A minibinder against a bacterial Hsp90 ATPase activator homologue

A tryptophan in a loop was the landmark of this site, alongside a helix that ran from hydrophobic residues into a row of arginines. It belonged to our target, a bacterial Activator of Hsp90 ATPase homologue 1/2-like C-terminal domain-containing protein.

The target sequence was: MSEFEIVRDYPQPRARVWRALTDPALVPRWTSTGRGGRPEGFATEVGTKFRFVGKPVPGWDGIVRCEILAADAPGLLSFSWRNQETDPPSTVTYHLTESGTGTRLTYRHTGFRGAGGFVMSRLLHRVRRRMLTEGLPGVLAETDW

The 63-residue minibinder started as: DPAEEFRQILFIIERNDDLSADDLRDLEAALQVAMIGVRDDPEALRYVRRAIRAIRRRLDRRR

A model of the two together, with the target as the first chain:
């Protein structure tokens, strides 16, 4: 199985980073450089099914289907990820630990299967790395929330 | 289903217009490796080849 991990340090405290990761009004601002899917049905209770709704393309309705697997605010959020109902799920995990007065975020996406999963993991690694290195720092630095 | 997954990959590549030339080359290399893994699946190979062509068109347009 394929997987990837990204580790980033942010100067903001965990509570601010947690809100940027979990507030449906903030998430689209840093995912896909402000063009990301809006989460629908998001809550942090284990077992909550939610989805990211993006623009449809041929062969995919643009919806990422998710279920909360673990949540312990402000330090742990994990959820399943599938593009189609019939796909085996992969797992996204955010760990937030204190790093001085700031936050260390460890992002893992695990459970990609087969040759398609290999290529998807390489693709999503690049996409997610840009979001966490370019998008999220900008949102965290904003003063209007 | 491998064919469906490579169809999804193709359309994600096409939707992400800010992938760098280096990202596109790395993805092409990964797709060429993936061809070995799906060599007995003609429909999956069709989408792998389509994804490679889409990447090459983007690299050519940037030149």
């Amino acid at each position: 199985m394929s997987e990837f991990e990204i580790v980033r340090d942010y100067p903001q405290p965990r509570a601010r980073v947690w809100r940027a990761l979990t507030d449906p009004a903030l998430v689209p601002r840093w995912t896909s450089t402000g063009r990301g899917g809006r989460p629908e049905g998001f809550a942090t209770e284990v077992g909550t099914k939610f989805r990211f709704v993006g623009k449809p393309v041929p062969g995919w309705d643009g919806i990422v289907r998710c279920e909360i697997l673990a949540a312990d605010a402000p330090g742990l959020l994990s959820f399943s990820w599938r593009n189609q109902e019939t796909d085996p799920p992969s797992t996204v995990t955010y760990h937030l630990t204190e790093s001085g007065t700031g936050t260390r975020l460890t992002y893992r996406h695990t459970g990609f299967r087969g040759a398609g999963g290999f290529v998807m993991s390489r693709l999503l690694h690049r996409v997610r790395r840009r979001m966490l290195t370019e998008g999220l720092p900008g949102v965290l630095a904003e003063t209007d929330w | 289903d491998p064919a469906e997954e490579f169809r999804q990959i193709l359309f994600i590549i096409e939707r992400n217009d800010d992938l760098s030339a280096d990202d596109l080359r790395d993805l092409e290399a990964a797709l060429q490796v993936a061809m070995i893994g799906v060599r007995d699946d003609p429909e999956a190979l069709r989408y792998v080849r389509r994804a490679i062509r889409a990447i090459r068109r983007r690299l050519d347009r940037r030149r």

Structures and changes in binding alike were predicted by computer, not measured at the bench.

At the outset, the binder's first helix lay against the target's loops and the hydrophobic stretch around Val119. Its second helix met the same stretch and offered aspartates to the target's Arg126 and Arg130. Each variant was built on, and compared with, the best design so far, which I'll call the baseline.

1. The mutation p.Leu19Ile, in the loop after the binder's first helix, scored far below the baseline. Leucine had grazed the target's Leu123, Val127 and Arg130, while isoleucine grazed only Leu123. Such light contacts hardly explained the drop, though branching nearer the backbone may have strained the loop.

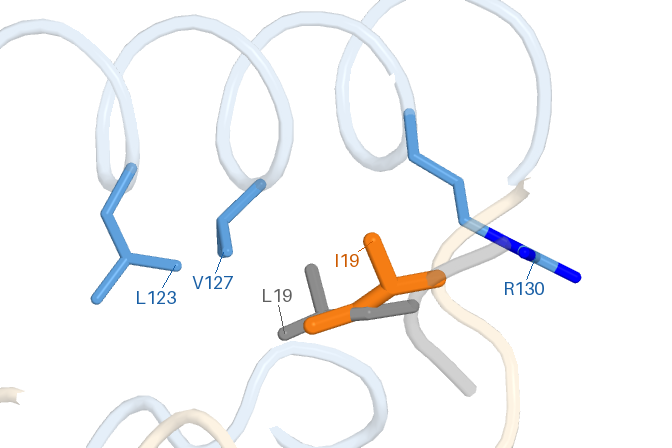
Binder mutation p.Leu19Ile, with the old side chain gray, the new one orange, and target Leu123, Val127 and Arg130 blue. Here and below, any dashes link polar atoms that lie close in one sampled model; the description keeps to bonds found in a majority of the models.

2. The pair p.Met35Glu/p.Asp60Glu, in the binder's second and third helices, scored about level with the baseline. Neither position held a steady contact with the target before or after, and the pair was not kept.

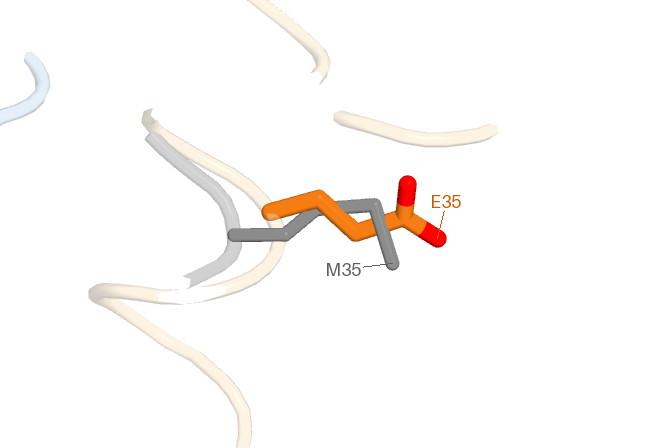
Binder mutation p.Met35Glu, with no target residue near enough to draw.

3. With p.Gln8Asn, in the first helix, the design scored much like the baseline, which stayed in place. Glutamine had rested against the target's Asn83 and hydrogen-bonded to it. The shorter amide leaned on the target's Trp60 instead, perhaps an even exchange.

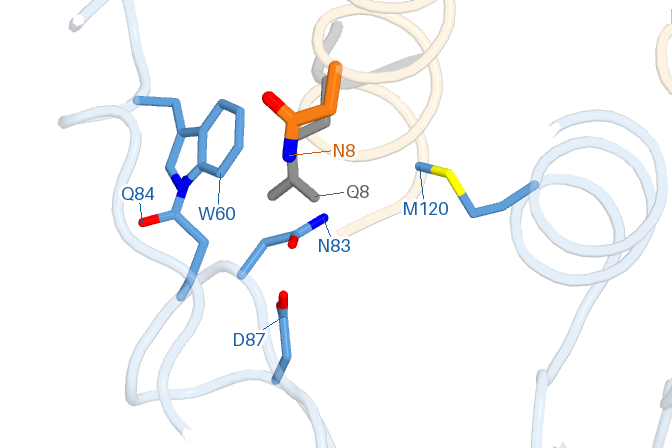
Binder mutation p.Gln8Asn near target Trp60, Asn83 and Gln84.

4. In the binder's loop, p.Asn16Leu scored far below the baseline. Asparagine had only brushed the target's Val127, yet with leucine the binder could not be placed reliably, leaving no new contacts to explain the loss.

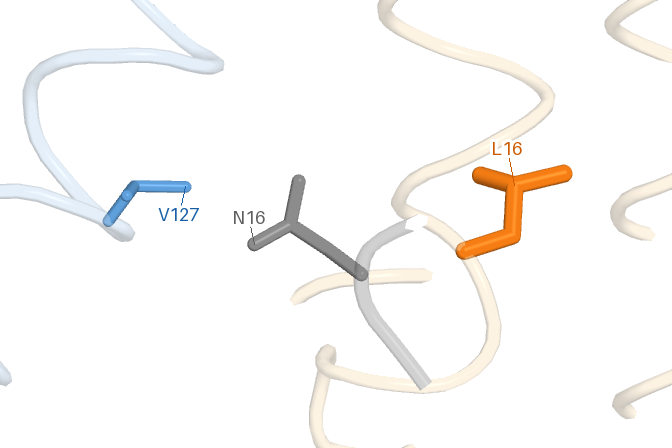
Binder mutation p.Asn16Leu, overlaid on the earlier pose, beside target Val127.

5. The first-helix variant p.Glu5Leu/p.Ile13Val scored below the baseline. Leucine kept contact with target Gly116 and reached Met120, but could not make glutamate's hydrogen bond to the Gly117 backbone. The smaller valine lost target Leu123. Elsewhere, binder Ile9 left target Gly116 and binder Val33 met target Phe118. Either mutation could have been responsible.

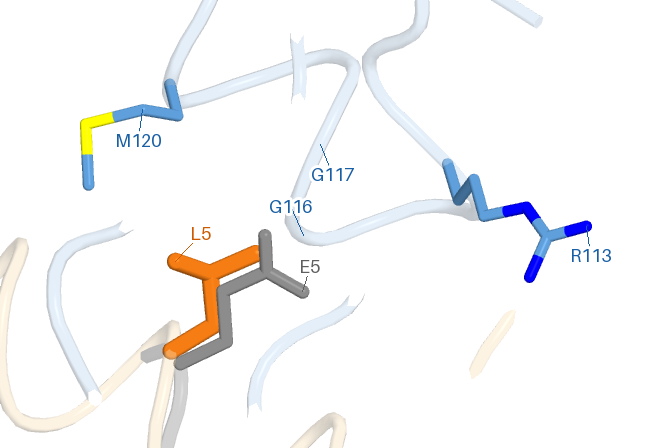
Binder mutation p.Glu5Leu with target Arg113, Gly116, Gly117 and Met120.

6. Back in the loop, p.Asn16Met scored above the baseline and replaced it. Where asparagine had skimmed the target's Val127, methionine settled against both Leu123 and Val127, and binder Ile12 shifted from target Met120 to Trp60. Given leucine's result, hydrophobicity alone was not enough. A longer, flexible, unbranched chain probably fitted this patch better.

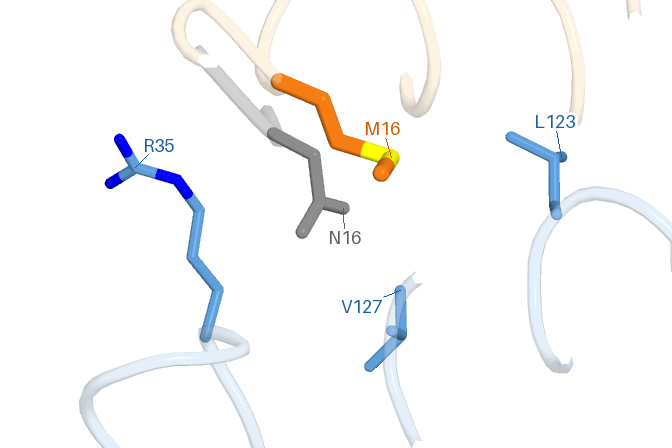
Binder mutation p.Asn16Met with target Arg35, Leu123 and Val127.

7. The first-helix mutation p.Ile9Val scored far below this new baseline. Isoleucine had spanned the target's Gly116, Val119 and Met120. Valine, one carbon smaller, reached only Val119, and binder Ile13 came away from target Leu123. Gains elsewhere apparently could not offset the looser packing.

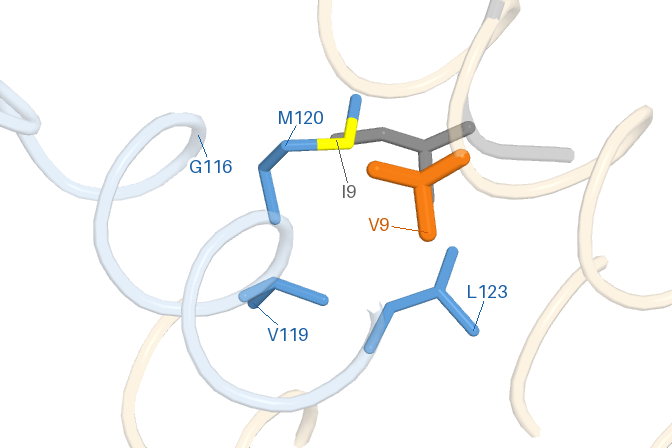
Binder mutation p.Ile9Val facing target Gly116, Val119, Met120 and Leu123.

8. On the second helix, p.Ala30Asn scored far below the baseline. Alanine had nestled against the target's Phe118 and Val119, and asparagine kept only Phe118. Binder Leu27 also lost target Arg122, and binder Val33 lost Phe118. A larger, polar group probably suited this close hydrophobic contact poorly.

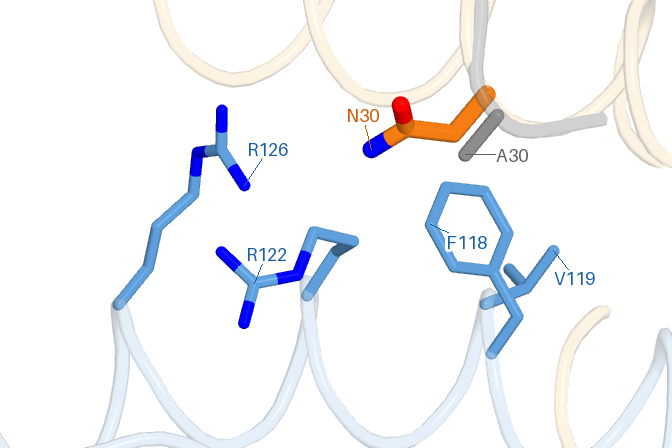
Binder mutation p.Ala30Asn with target Phe118, Val119, Arg122 and Arg126.

9. A charge reversal in the first helix, p.Glu14Arg, scored above the baseline and was carried forward with Met16. Neither side chain touched the target steadily, so the contacts did not explain the gain.

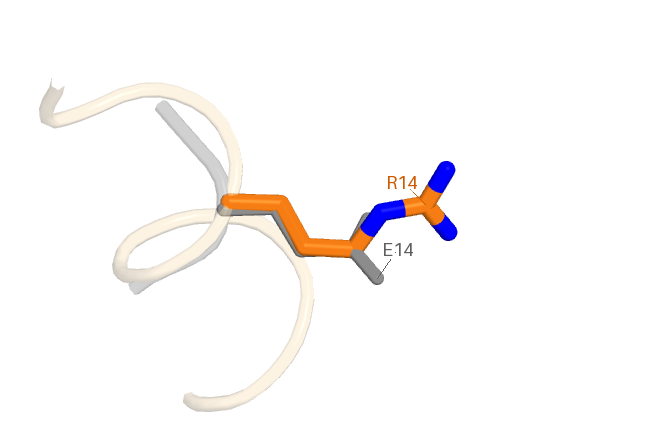
Binder mutation p.Glu14Arg, with no target residue within drawing range.

10. Together, p.Gln8Asn/p.Arg15Lys in the first helix scored far below the baseline. Glutamine had hydrogen-bonded to the target's Gly59 backbone and lain against Trp60. Arginine, though near the target's positive Arg35, had hydrogen-bonded to the backbones of Lys55 and Pro56 and touched Val57. The variant had no dependable placement. Shorter side chains may have missed those bonds, but neither mutation could be singled out.

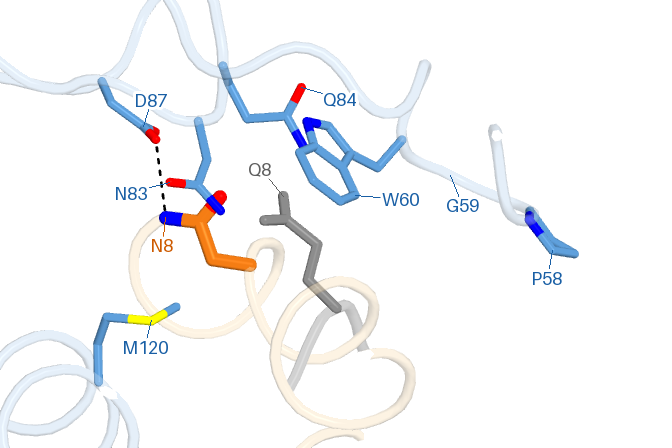
Binder mutation p.Gln8Asn near target Pro58, Gly59, Trp60 and Asn83.

11. Lengthening an acid on the second helix, p.Asp23Glu scored far below the baseline. Aspartate had formed salt bridges with the target's Arg126 and Arg130, whereas with glutamate the binder's position became uncertain. Since the charge was unchanged, geometry was the likelier cause.

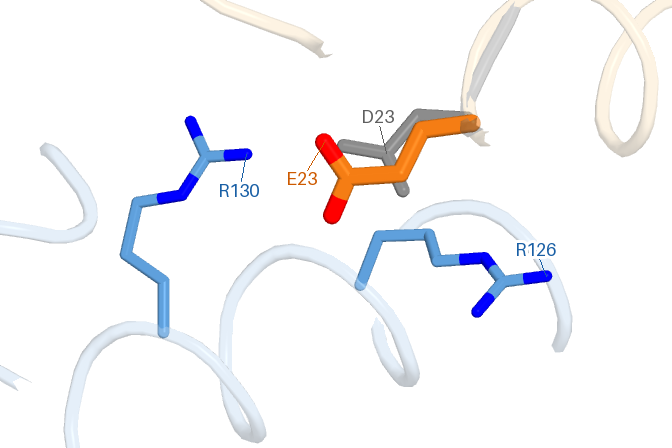
Binder mutation p.Asp23Glu, overlaid on the earlier pose, with target Arg126 and Arg130.

12. Early in the first helix, p.Glu5Gly scored on a par with the baseline and was not kept. Glutamate had by now only skimmed the target's Arg113, Gly116 and Gly117, and glycine made no lasting contact. There was probably little to lose.

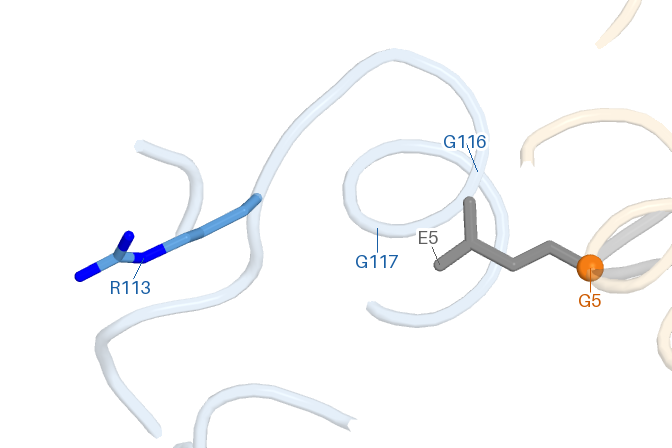
Binder mutation p.Glu5Gly beside target Arg113, Gly116 and Gly117.

13. Tried alone on the current baseline, p.Gln8Asn scored below it. Glutamine's hydrogen bond to the target's Gly59 backbone vanished, and its packing against Gly59 and Trp60 faded to glancing contact. A mutation that had been neutral now carried a cost, perhaps because glutamine had changed partners.

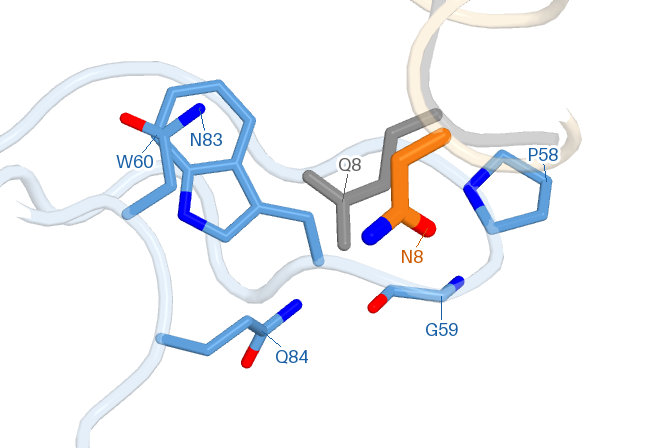
Binder mutation p.Gln8Asn with target Pro58, Gly59, Trp60, Asn83 and Gln84.

14. The first-helix variant p.Glu4Gln/p.Ile12Gln scored above the baseline, and both mutations were carried forward. Binder Gln4 rested on target Gly59, which glutamate had only grazed. Binder Gln12 kept isoleucine's contacts with target Trp60 and Leu123, so a polar side chain could serve there. Binder Gln8 also gained target Asn83, and binder Ala30 gained target Val119. The fit may have tightened overall, but the credit could not be divided.

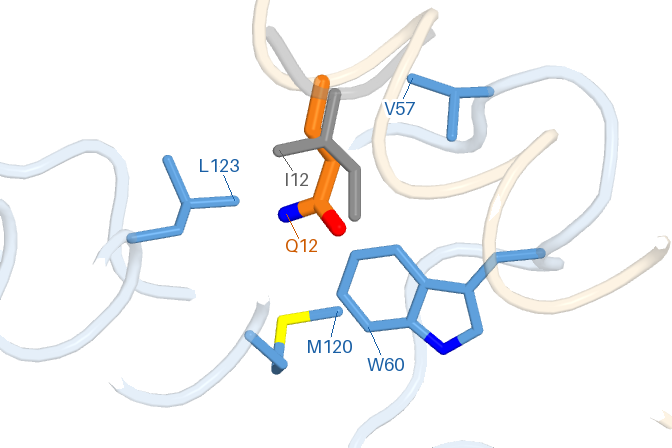
Binder mutation p.Ile12Gln among target Val57, Trp60, Met120 and Leu123.

15. On this baseline, p.Asp23Glu again scored far below. Glutamate kept aspartate's salt bridge to target Arg126, and binder Asp18 and Leu19 also engaged that arginine. But binder Gln12, Met16 and Asp26 lost their packing against target Leu123, Val127 and Arg126, respectively. The extra carbon seemed to preserve the charge pair at its neighbours' expense.

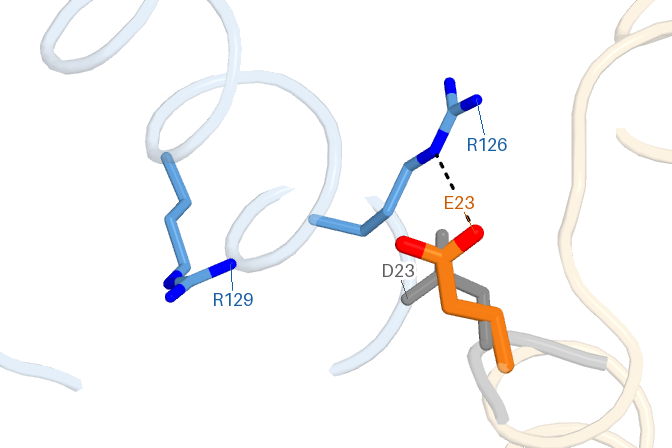
Binder mutation p.Asp23Glu beside target Arg126 and Arg129.

16. With p.Leu27Thr, in the second helix, the design scored far below the baseline. Leucine had lain across the target's Arg122 and Leu123, while threonine scarcely reached Leu123, and binder Gln12 lost that contact too. A short, polar side chain probably left this surface poorly covered.

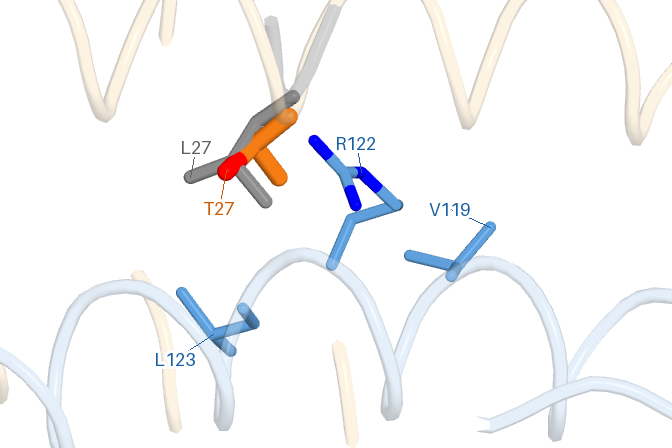
Binder mutation p.Leu27Thr facing target Val119, Arg122 and Leu123.

17. Repeated in this setting, p.Ile9Val scored below the baseline. Once more valine held the target's Val119 but gave up Gly116 and Met120. The penalty was milder than before, though it again suggested that isoleucine's extra reach mattered.

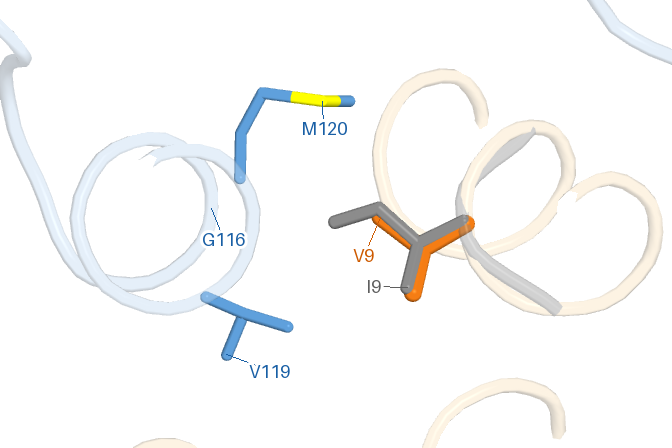
Binder mutation p.Ile9Val with target Gly116, Val119 and Met120.

18. The combination p.Gln8Asn/p.Ile9Val scored below the baseline. Asparagine kept target Asn83 and hydrogen-bonded to Asp87, but left Trp60. Valine kept target Val119 and Met120, but left Gly116. Binder Phe6 also lost target Val119, and binder Arg7 lost target Pro58. New hydrogen bonds apparently did not repay the lost packing.

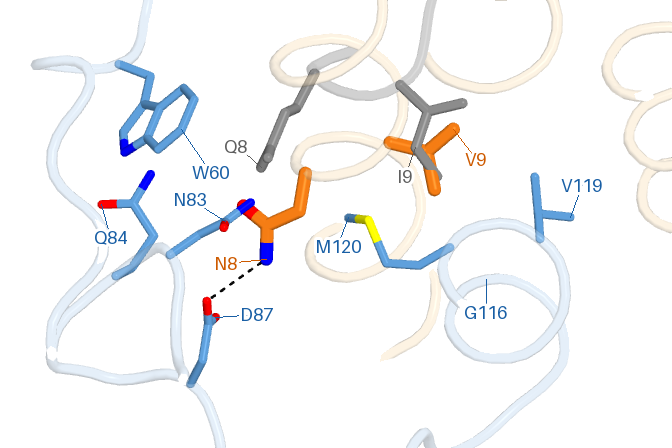
Binder mutations p.Gln8Asn/p.Ile9Val with target Trp60, Asn83, Asp87, Gly116, Val119 and Met120.

19. On the second helix, p.Val33Lys scored about even with the baseline and was not kept. Lysine lay against the target's Phe118 as valine had, plausibly using the hydrocarbon part of its side chain.

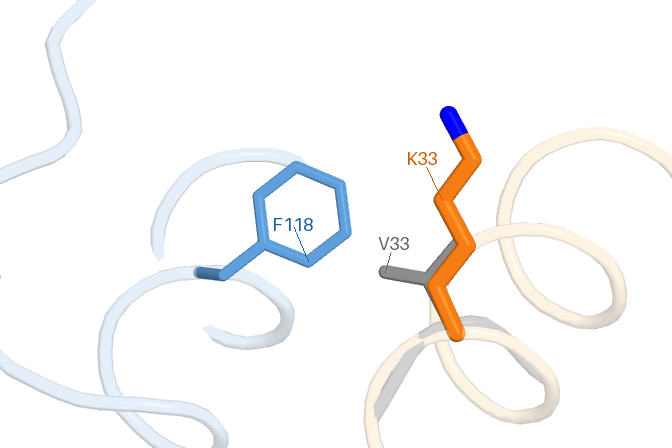
Binder mutation p.Val33Lys beside target Phe118.

The best design therefore carried p.Glu4Gln/p.Ile12Gln/p.Glu14Arg/p.Asn16Met. It scored far above the starting design, and its interface was predicted with confidence.

Its sequence was: DPAQEFRQILFQIRRMDDLSADDLRDLEAALQVAMIGVRDDPEALRYVRRAIRAIRRRLDRRR

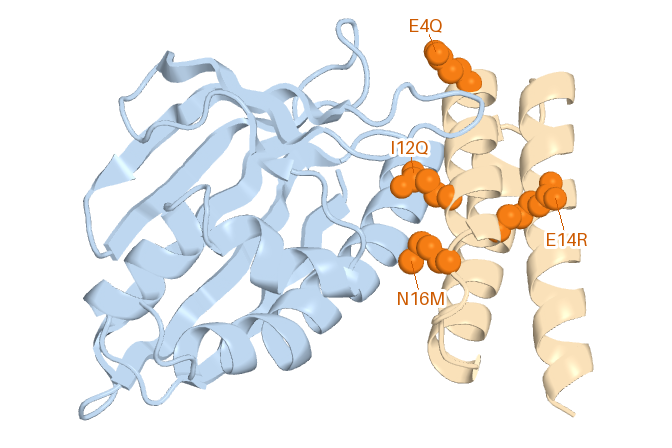
The whole final complex, with the target pale blue, the binder pale orange, and side chains that differ from the start as orange spheres.

So what did this target want from a binder? Along its helix, the predictions favored closely fitted hydrophobic side chains: binder Ile9 across target Gly116, Val119 and Met120, binder Leu27 on target Arg122 and Leu123, the binder's small Ala30 against target Phe118 and Val119, and its flexible Met16 on target Leu123 and Val127. Opposite target Arg126, they favored the short acid of binder Asp23.

Toward the target's loops, the predictions favored long polar side chains on the binder: Gln8, and Gln4 and Gln12 as a pair. Binder Arg15 also bonded to the loop backbone, though it was never changed alone. Binder Arg14 was favored for no visible reason, while position 5 tolerated glycine and position 33 lysine.

For predicted binding, the changes to avoid were shortening binder positions 9 and 27, or position 8 in the later designs, lengthening the acid at 23, and placing asparagine at 30, leucine at 16 or isoleucine at 19. Several of those swaps looked conservative, which suggested that at this site length and branching mattered as much as chemical class.